# Exploring a minibinder for a DUF4402 domain-containing protein

The target is a DUF4402 domain-containing protein from Bacteroidales.

Target sequence: MRKLFFTLTMLIFSQFCFGQMVQDQAVVPVSVTLNSILRLTVTSGGNIVFVFNTIAQYTTGIAATPRTTTTFQVSSSRTYKVTMATESATFIGLETGSILFTNDNVGYTTTAAGGGAVLDGALHGLGVTQEITPVLGAPAGGSHIYTVAWQVGQGVAPMKATTLAVQSLATDIYVNNIFLTLTPM

Starting minibinder: MSRREKLREALRRIRRNRRANGETVGFGIFIMPGADPDDVEELPRLIEEIEEELEAEEEEEDEEEEEEES

This is the structural model for those sequences.
Amino acid sequence: MRKLFFTLTMLIFSQFCFGQMVQDQAVVPVSVTLNSILRLTVTSGGNIVFVFNTIAQYTTGIAATPRTTTTFQVSSSRTYKVTMATESATFIGLETGSILFTNDNVGYTTTAAGGGAVLDGALHGLGVTQEITPVLGAPAGGSHIYTVAWQVGQGVAPMKATTLAVQSLATDIYVNNIFLTLTPM
Amino acid sequence: MSRREKLREALRRIRRNRRANGETVGFGIFIMPGADPDDVEELPRLIEEIEEELEAEEEEEDEEEEEEES
């Protein structure tokens, strides 16, 4: 049935083309539709895990490693922004429900490769909402690669000024969900 | 409820958010103070195991929904 419909449609169009020969050029309307292309994909580090099991870690924190790094990729046909947000204002203990692990115990740095742009490469304390890209946005392009290197409990501004050694946190698994949001400018 | 089951529920919630929006992607940060030395390798491995289980469940659920609609 679709093949028969196709055939009839072509026959009808050919007859309309012949009927215009006396007066005019045939005008073939060409339209180009440009849709926004916006894609954000986490390519590695989709779950970040920190385990504190030594006194040194409690007193100095845990620095970033390749295992505590999130990499994501952006393709955008327009200038864009990437915003990072936490689901909760604090981490929440899975076993205790404790809200005593504050977000600013977590720090991060961000770098870009392949044409992306970051607000800055400095250390930031994790808040509830933070900007990853510059105030005026990152330039359009394909396969812009971003790397977020995570660290915890180092007791240095802009992170919380104390290490875990003095925070009296109950043993638990403290969790927060992180959202990366891509918007066009 | 066991640690594994609590982790499973937390990861299920994170995966739901991860899949909810094409312009928004979610992931989890897990911090375990007061851990045994074995947890350094066991917790990440356990999280990966649970992620694989949840991915398999979601594929089965998607297939079942398609069959019911046909």

Every structure and binding effect described here is computed rather than measured.

## Step 1: Asn17 to Arg and Pro33 to Leu

This variant is a keeper, predicted to bind better than the starting design. In the binder's first helix, Arg17 rests against target Phe179, as Asn17 did. At the end of the binder's strand, Pro33 touches target Tyr58 and Tyr174. Leucine keeps those contacts, adds target Phe52, Phe101 and Leu169, and forms a backbone hydrogen bond with target Asp172.

Proline lacks an amide hydrogen, so replacing it may help the strand pair, though either substitution could account for the gain. This design becomes the parent, on which the next substitutions are made.

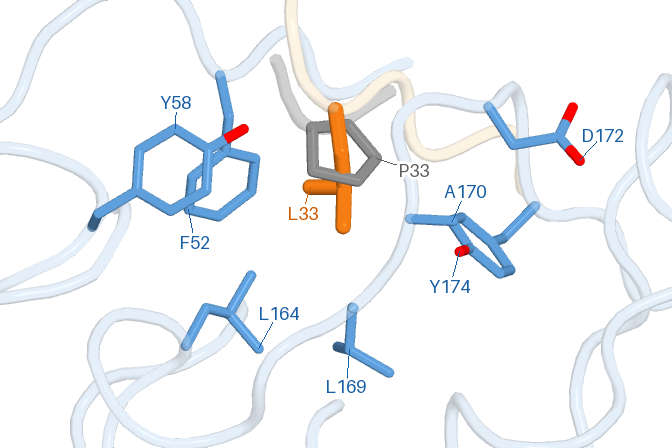
Pro33 to Leu, with the old side chain in gray, the new one in orange, and target residues including Phe52, Tyr58, Asp172 and Tyr174 in blue. In every panel, a dashed line is a polar contact in that particular model; the discussion ignores those that don't recur across predictions.

## Step 2: Met32 to Ile and Leu43 to Lys

This variant is predicted to be a far weaker binder than the parent. On the strand, Ile32 keeps methionine's contacts. In the second helix, Leu43 covers target Val49, Val51 and Ile173, while lysine reaches only Ile173. A charge probably suits this greasy patch poorly, but Ile32 may share the blame.

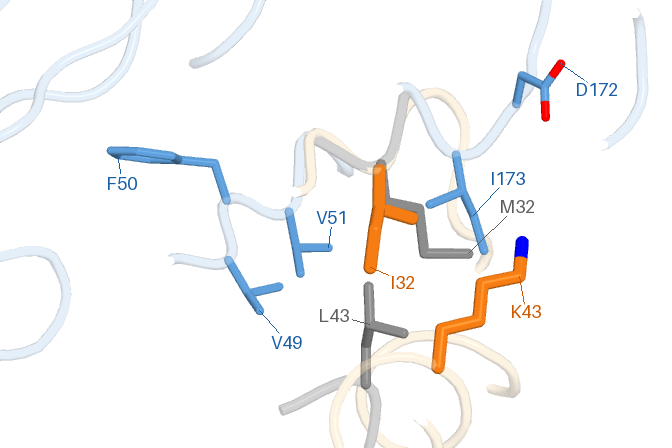
Met32 to Ile and Leu43 to Lys, with target Val49, Val51 and Ile173.

## Step 3: Phe27 to Leu and Gly28 to Ser

If we introduce these strand substitutions, predicted binding stays about level. Leu27 retains most of phenylalanine's hydrophobic neighbors but loses target Thr70. Ser28 gives up a hydrogen bond to target Asn47 and gains bonds to target Gly46 and Asn177. Gains and losses may cancel, and the parent stays.

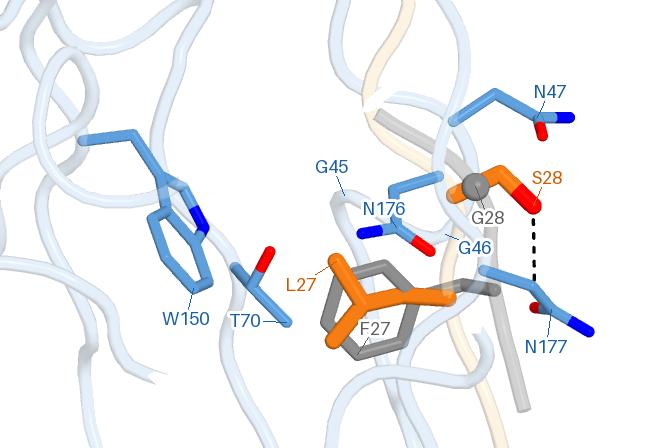
Phe27 to Leu and Gly28 to Ser, with target Gly46, Asn47, Thr70, Trp150 and Asn177.

## Step 4: Arg3 to Leu

We try leucine at position 3, and modelled binding drops. Both side chains lie against target Ile173 from the start of the first helix, so the local contacts do not explain the loss. Arginine's positive charge may be useful near target Glu95, with which it forms a salt bridge in the starting design.

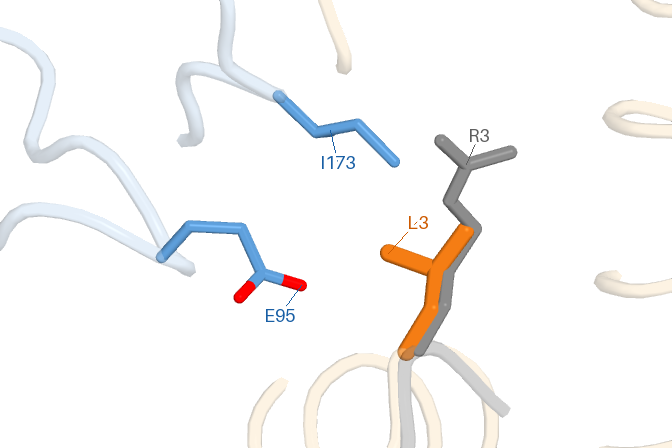
Arg3 to Leu, with target Glu95 and Ile173.

## Step 5: Leu11 to Phe and Leu43 to Ile

This variant is one to drop, with much worse predicted binding. In the first helix, Phe11 presses against target Asn47, which leucine only grazes. Ile43 keeps target Ile173 but loses Val49 and Val51. Isoleucine branches close to the backbone and may fit the patch less well, although the bulkier Phe11 could also be responsible.

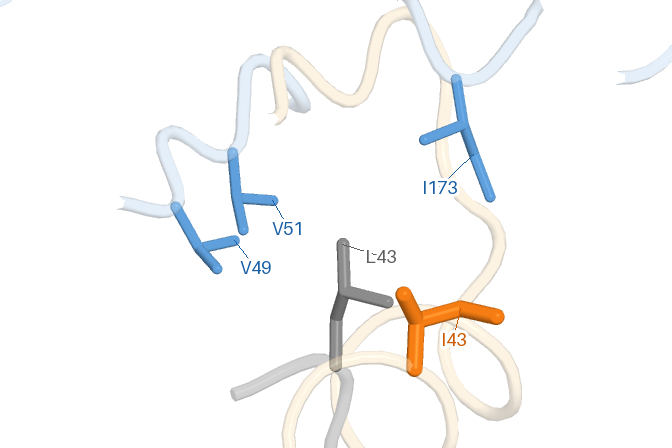
Leu43 to Ile, with target Val49, Val51 and Ile173.

## Step 6: Phe27 to Leu and Leu33 to Val

This variant is predicted to bind about as well as the parent, which stays. Leu27 trades target Trp150 for Val42. Val33 loses target Phe52, Phe101 and Leu169 but keeps Tyr58, Tyr174 and the backbone bond to Asp172. That suggests strand pairing matters more at position 33 than leucine's extra reach.

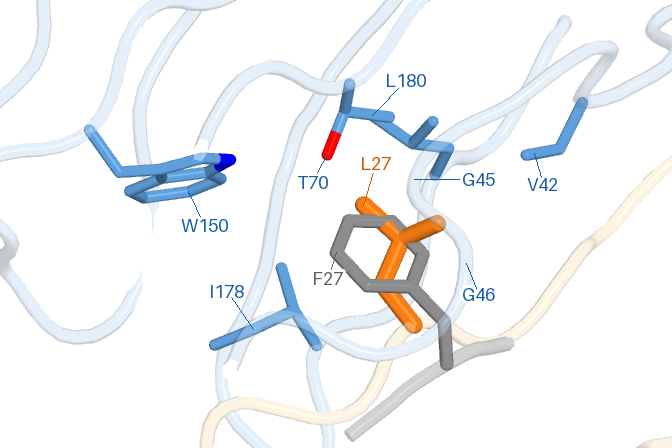
Phe27 to Leu, with target Val42, Thr70, Trp150, Ile178 and Leu180.

## Step 7: Thr24 to Phe and Val25 to Arg

With these substitutions at the start of the strand, we see looser predicted binding. Thr24 touches target Phe179 and hydrogen-bonds to Thr181, whereas phenylalanine finds no lasting partner. Arg25 keeps target Leu40 and the backbone bond to Leu180 but loses Val42. Lost contacts at either position, or a charge among hydrophobic neighbors, could explain the decline.

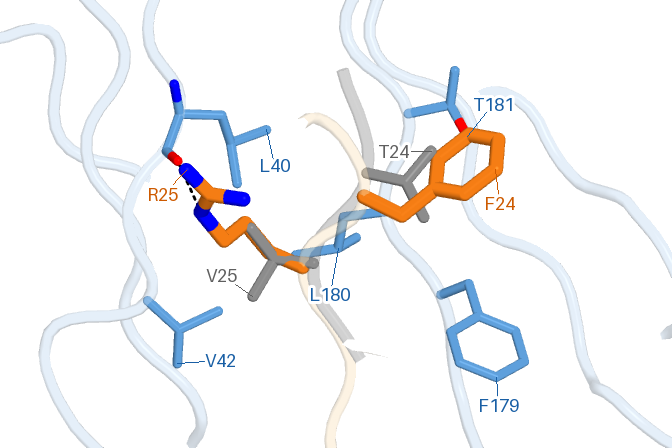
Thr24 to Phe and Val25 to Arg, with target Leu40, Val42, Phe179 and Thr181.

## Step 8: Ala10 to Val and Phe30 to Val

We try both valines, and modelled binding falls sharply. In the first helix, Ala10 only brushes target Leu94, while Val10 meets target Val175 and makes a backbone hydrogen bond to Asn177. On the strand, Phe30 spans target Asn47, Ile173 and Val175, of which Val30 retains only the last. The backbone pairing survives, so losing the ring's broad cover is a plausible cause, though it is not tested alone.

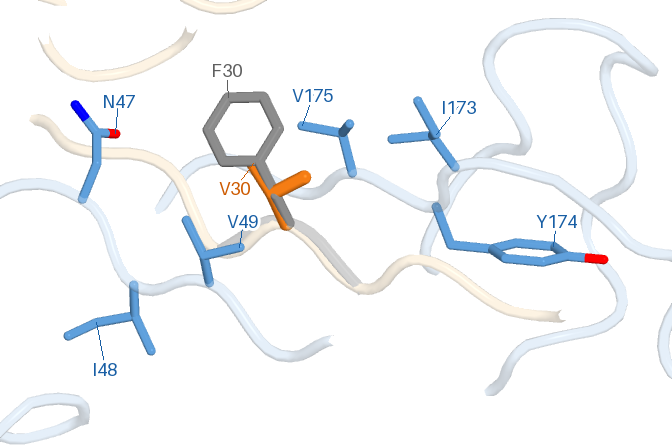
Phe30 to Val, with target Asn47, Val49, Ile173 and Val175.

## Step 9: Leu43 to Lys

The Lys43 variant is a discard, predicted to bind far worse. Leucine's contacts with target Val49, Val51 and Ile173 vanish, and lysine makes no stable replacement. This substitution is therefore damaging without its partner from step 2, probably because it removes the patch's hydrophobic cover.

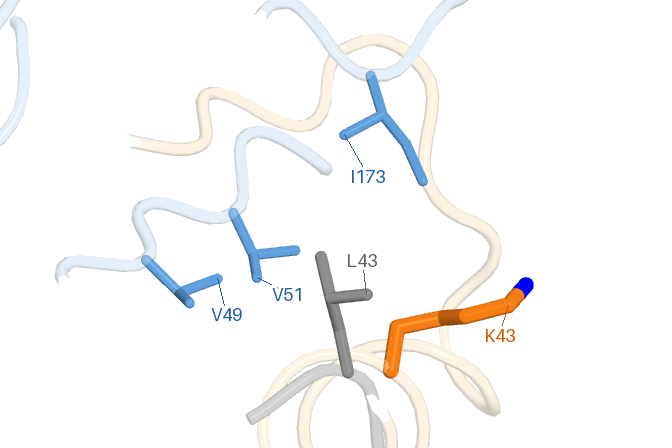
Leu43 to Lys, with target Val49, Val51 and Ile173.

## Step 10: Gly22 to Lys

The Lys22 variant is predicted to be a stronger binder than the parent. Gly22, in the loop before the strand, skims target Arg39 and Leu40, and lysine has no persistent target contact, so no direct interaction explains the gain.

The first helix does add contacts: binder Ala10 with target Asn177, binder Arg13 with target Glu87, and binder Ile14 with target Phe179. Replacing a flexible glycine may help seat that helix. This design becomes the parent.

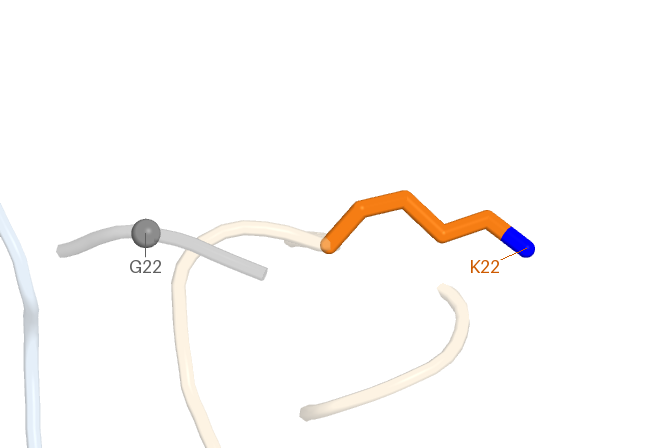
Gly22 to Lys, with the old binder laid onto the new pose and no target residue close enough to draw.

## Step 11: Arg3 to Leu and Gly28 to Ser

If we introduce this pair, predicted binding becomes much looser. Leu3 keeps target Ile173 and adds Leu94. Ser28 again swaps the bond to target Asn47 for bonds to Gly46 and Asn177. These added contacts offer little explanation for the loss. Leu3 is already unfavorable alone in step 4, but serine's share is unresolved.

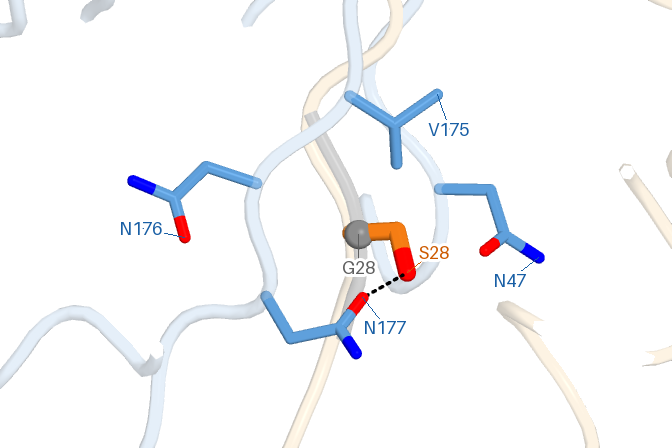
Gly28 to Ser, with target Asn47, Val175, Asn176 and Asn177.

## Step 12: Phe27 to Leu and Met32 to Ile

We try these two strand substitutions, and modelled binding drops steeply. Leu27 gains target Val42 but loses Ile48, Trp150 and Ile178. Ile32 touches target Val51 and Ile173, just as methionine does. Thinner packing at position 27 may contribute, yet Leu27 is tolerated in steps 3 and 6. That casts suspicion on Ile32 without isolating it.

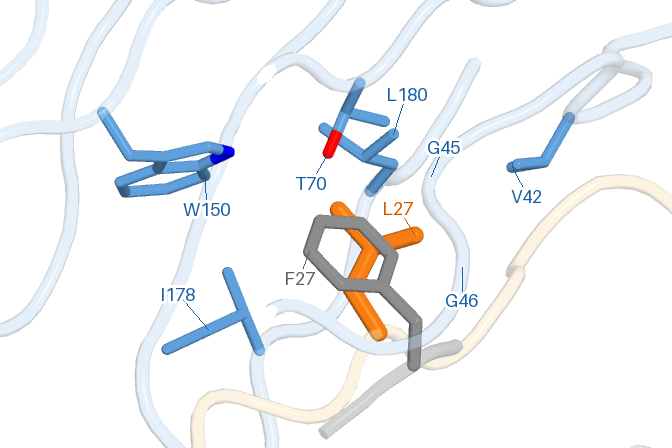
Phe27 to Leu, with target Val42, Thr70, Trp150, Ile178 and Leu180.

## Step 13: Val25 to Ala and Leu43 to Lys

This variant is another to drop, predicted to bind much worse. Ala25 keeps the backbone bond to target Leu180 but no longer reaches Leu40 or Val42. Lys43 holds target Ile173 and loses Val49. Since Lys43 is so costly alone, we learn little about alanine.

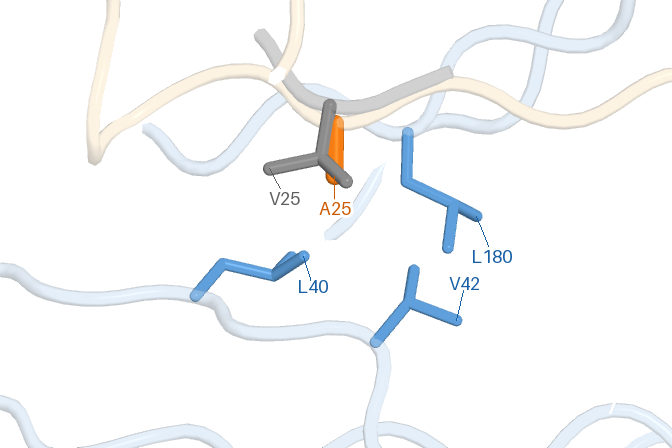
Val25 to Ala, with target Leu40, Val42 and Leu180.

## Step 14: Pro44 to Leu and Glu51 to Asp

This variant is predicted to be a weaker binder than the parent. Both second-helix positions keep their partners, with Leu44 against target Val49 and Asp51 hydrogen-bonded to target Asn47. Elsewhere, binder Leu43 loses target Val49 and binder Ala35 loses its backbone bond to target Phe52. A small shift in the helix might be responsible.

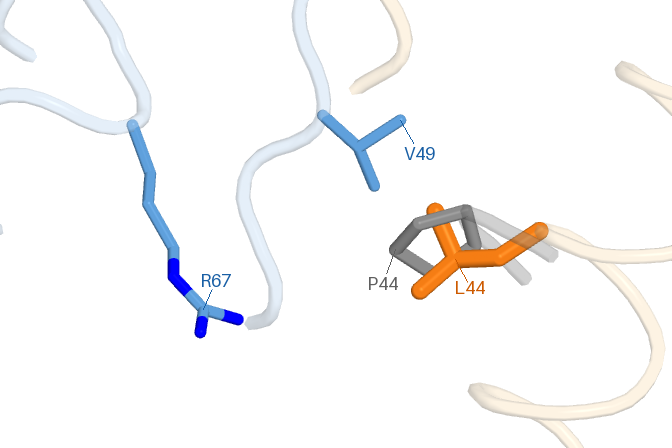
Pro44 to Leu, with target Val49 and Arg67.

## Step 15: Thr24 to Asn

With asparagine at position 24, we see far looser predicted binding. In this parent, Thr24 has only glancing contact with target Leu180 and Thr181. Asn24 sits against Thr181 and hydrogen-bonds to it, so its own contacts do not explain the loss. Asparagine generally favors strands less than threonine does, and the first helix loses its contact between binder Ala10 and target Asn177.

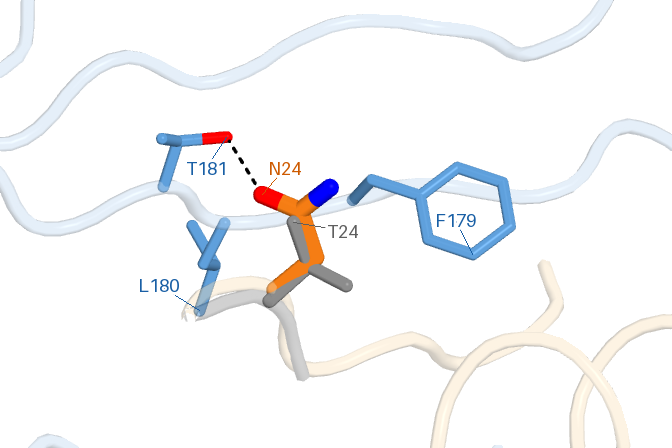
Thr24 to Asn, with target Phe179, Leu180 and Thr181.

## Step 16: Asp39 to Val and Leu43 to Phe

We try this second-helix pair, and modelled binding holds about steady, so the parent stays. Position 39 remains marginal, with aspartate grazing target Val51 and valine grazing target Ile173. Phe43 preserves leucine's contacts with target Val49 and Ile173, suggesting that a ring can also cover this patch.

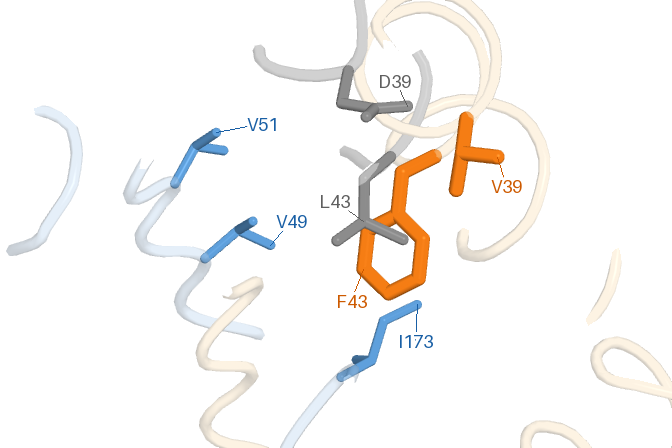
Asp39 to Val and Leu43 to Phe, with target Val49, Val51 and Ile173.

## Step 17: Thr24 to Ile

The Ile24 variant is set aside, with worse predicted binding. Isoleucine gains a contact with target Phe179, but binder Ile14 loses its own, and binder Ala10 and Arg13 also give up contacts. Isoleucine suits strands well, so strand preference alone cannot explain this position. Threonine's small, polar side chain may fit best alongside the first helix.

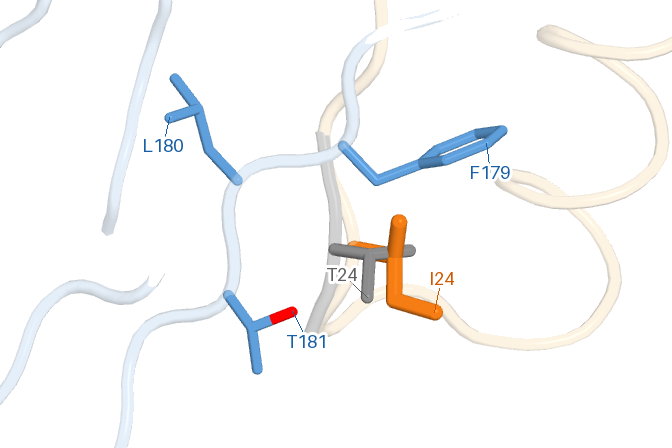
Thr24 to Ile, with target Phe179, Leu180 and Thr181.

## Step 18: Phe27 to Leu

The Leu27 variant is predicted to be a weaker binder than the parent. It keeps the backbone bond to target Ile178 and gains Val42, but loses Ile48 and Trp150. The aromatic ring probably fills this hydrophobic site more fully. The level results in steps 3 and 6 involve a different parent and accompanying substitutions, so the cost seems to depend on context.

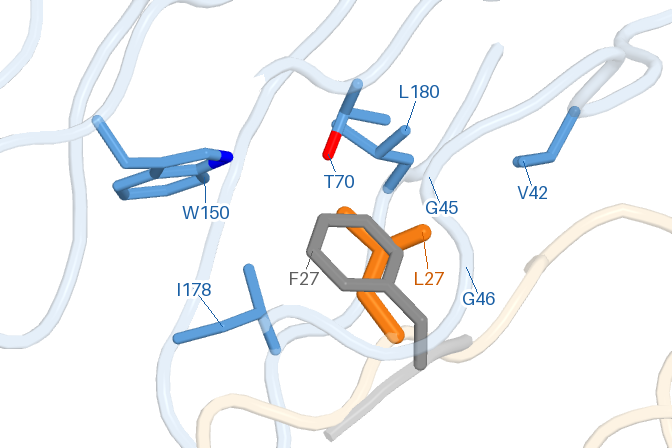
Phe27 to Leu, with target Val42, Thr70, Trp150, Ile178 and Leu180.

## The resulting design

The best design comes from step 10 and carries Asn17 to Arg, Gly22 to Lys and Pro33 to Leu. It is predicted to bind far better than the starting design, with a confidently modelled interface.

Final sequence: MSRREKLREALRRIRRRRRANKETVGFGIFIMLGADPDDVEELPRLIEEIEEELEAEEEEEDEEEEEEES

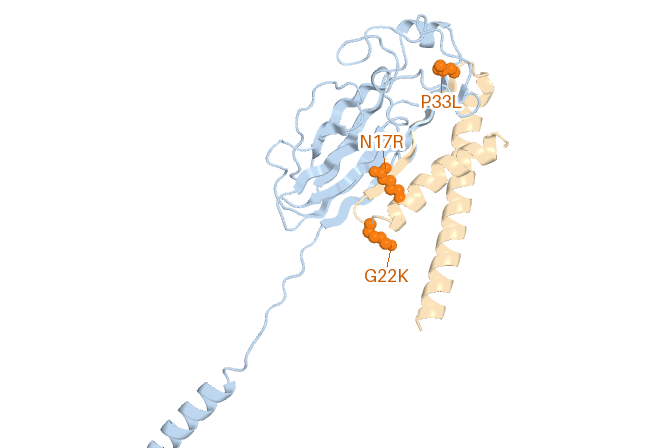
The whole final complex, with the target in pale blue, the binder in pale orange, and side chains that differ from the start as orange spheres.

## What this target wants from a binder

The predictions favor a binder strand, running from Val25 to Leu33, that pairs with the target on both sides: Ile48 to Phe52 on one and Asp172 to Leu180 on the other. Its hydrophobic side chains carry much of the interface. Binder Val25 meets target Leu40 and Val42, and binder Phe27 sits by target Trp150 and Ile178. Binder Ile29 and Ile31, both untested, lie against target Phe91. Phenylalanine at 30 and methionine at 32 look worth keeping, though the evidence comes from paired substitutions. Position 33 appears to accept leucine or valine, both of which can donate a backbone hydrogen bond.

Away from the strand's core, the predictions favor leucine, or possibly phenylalanine, at binder position 43 to cover target Val49 and Ile173. They also favor arginine at 3, lysine over glycine at 22, and threonine at 24, even though these make little direct contact. Arg17 stays, with its own contribution unresolved.

The main things to avoid are lysine at 43, asparagine or isoleucine at 24, leucine at 3, and smaller side chains in place of the strand's aromatic rings.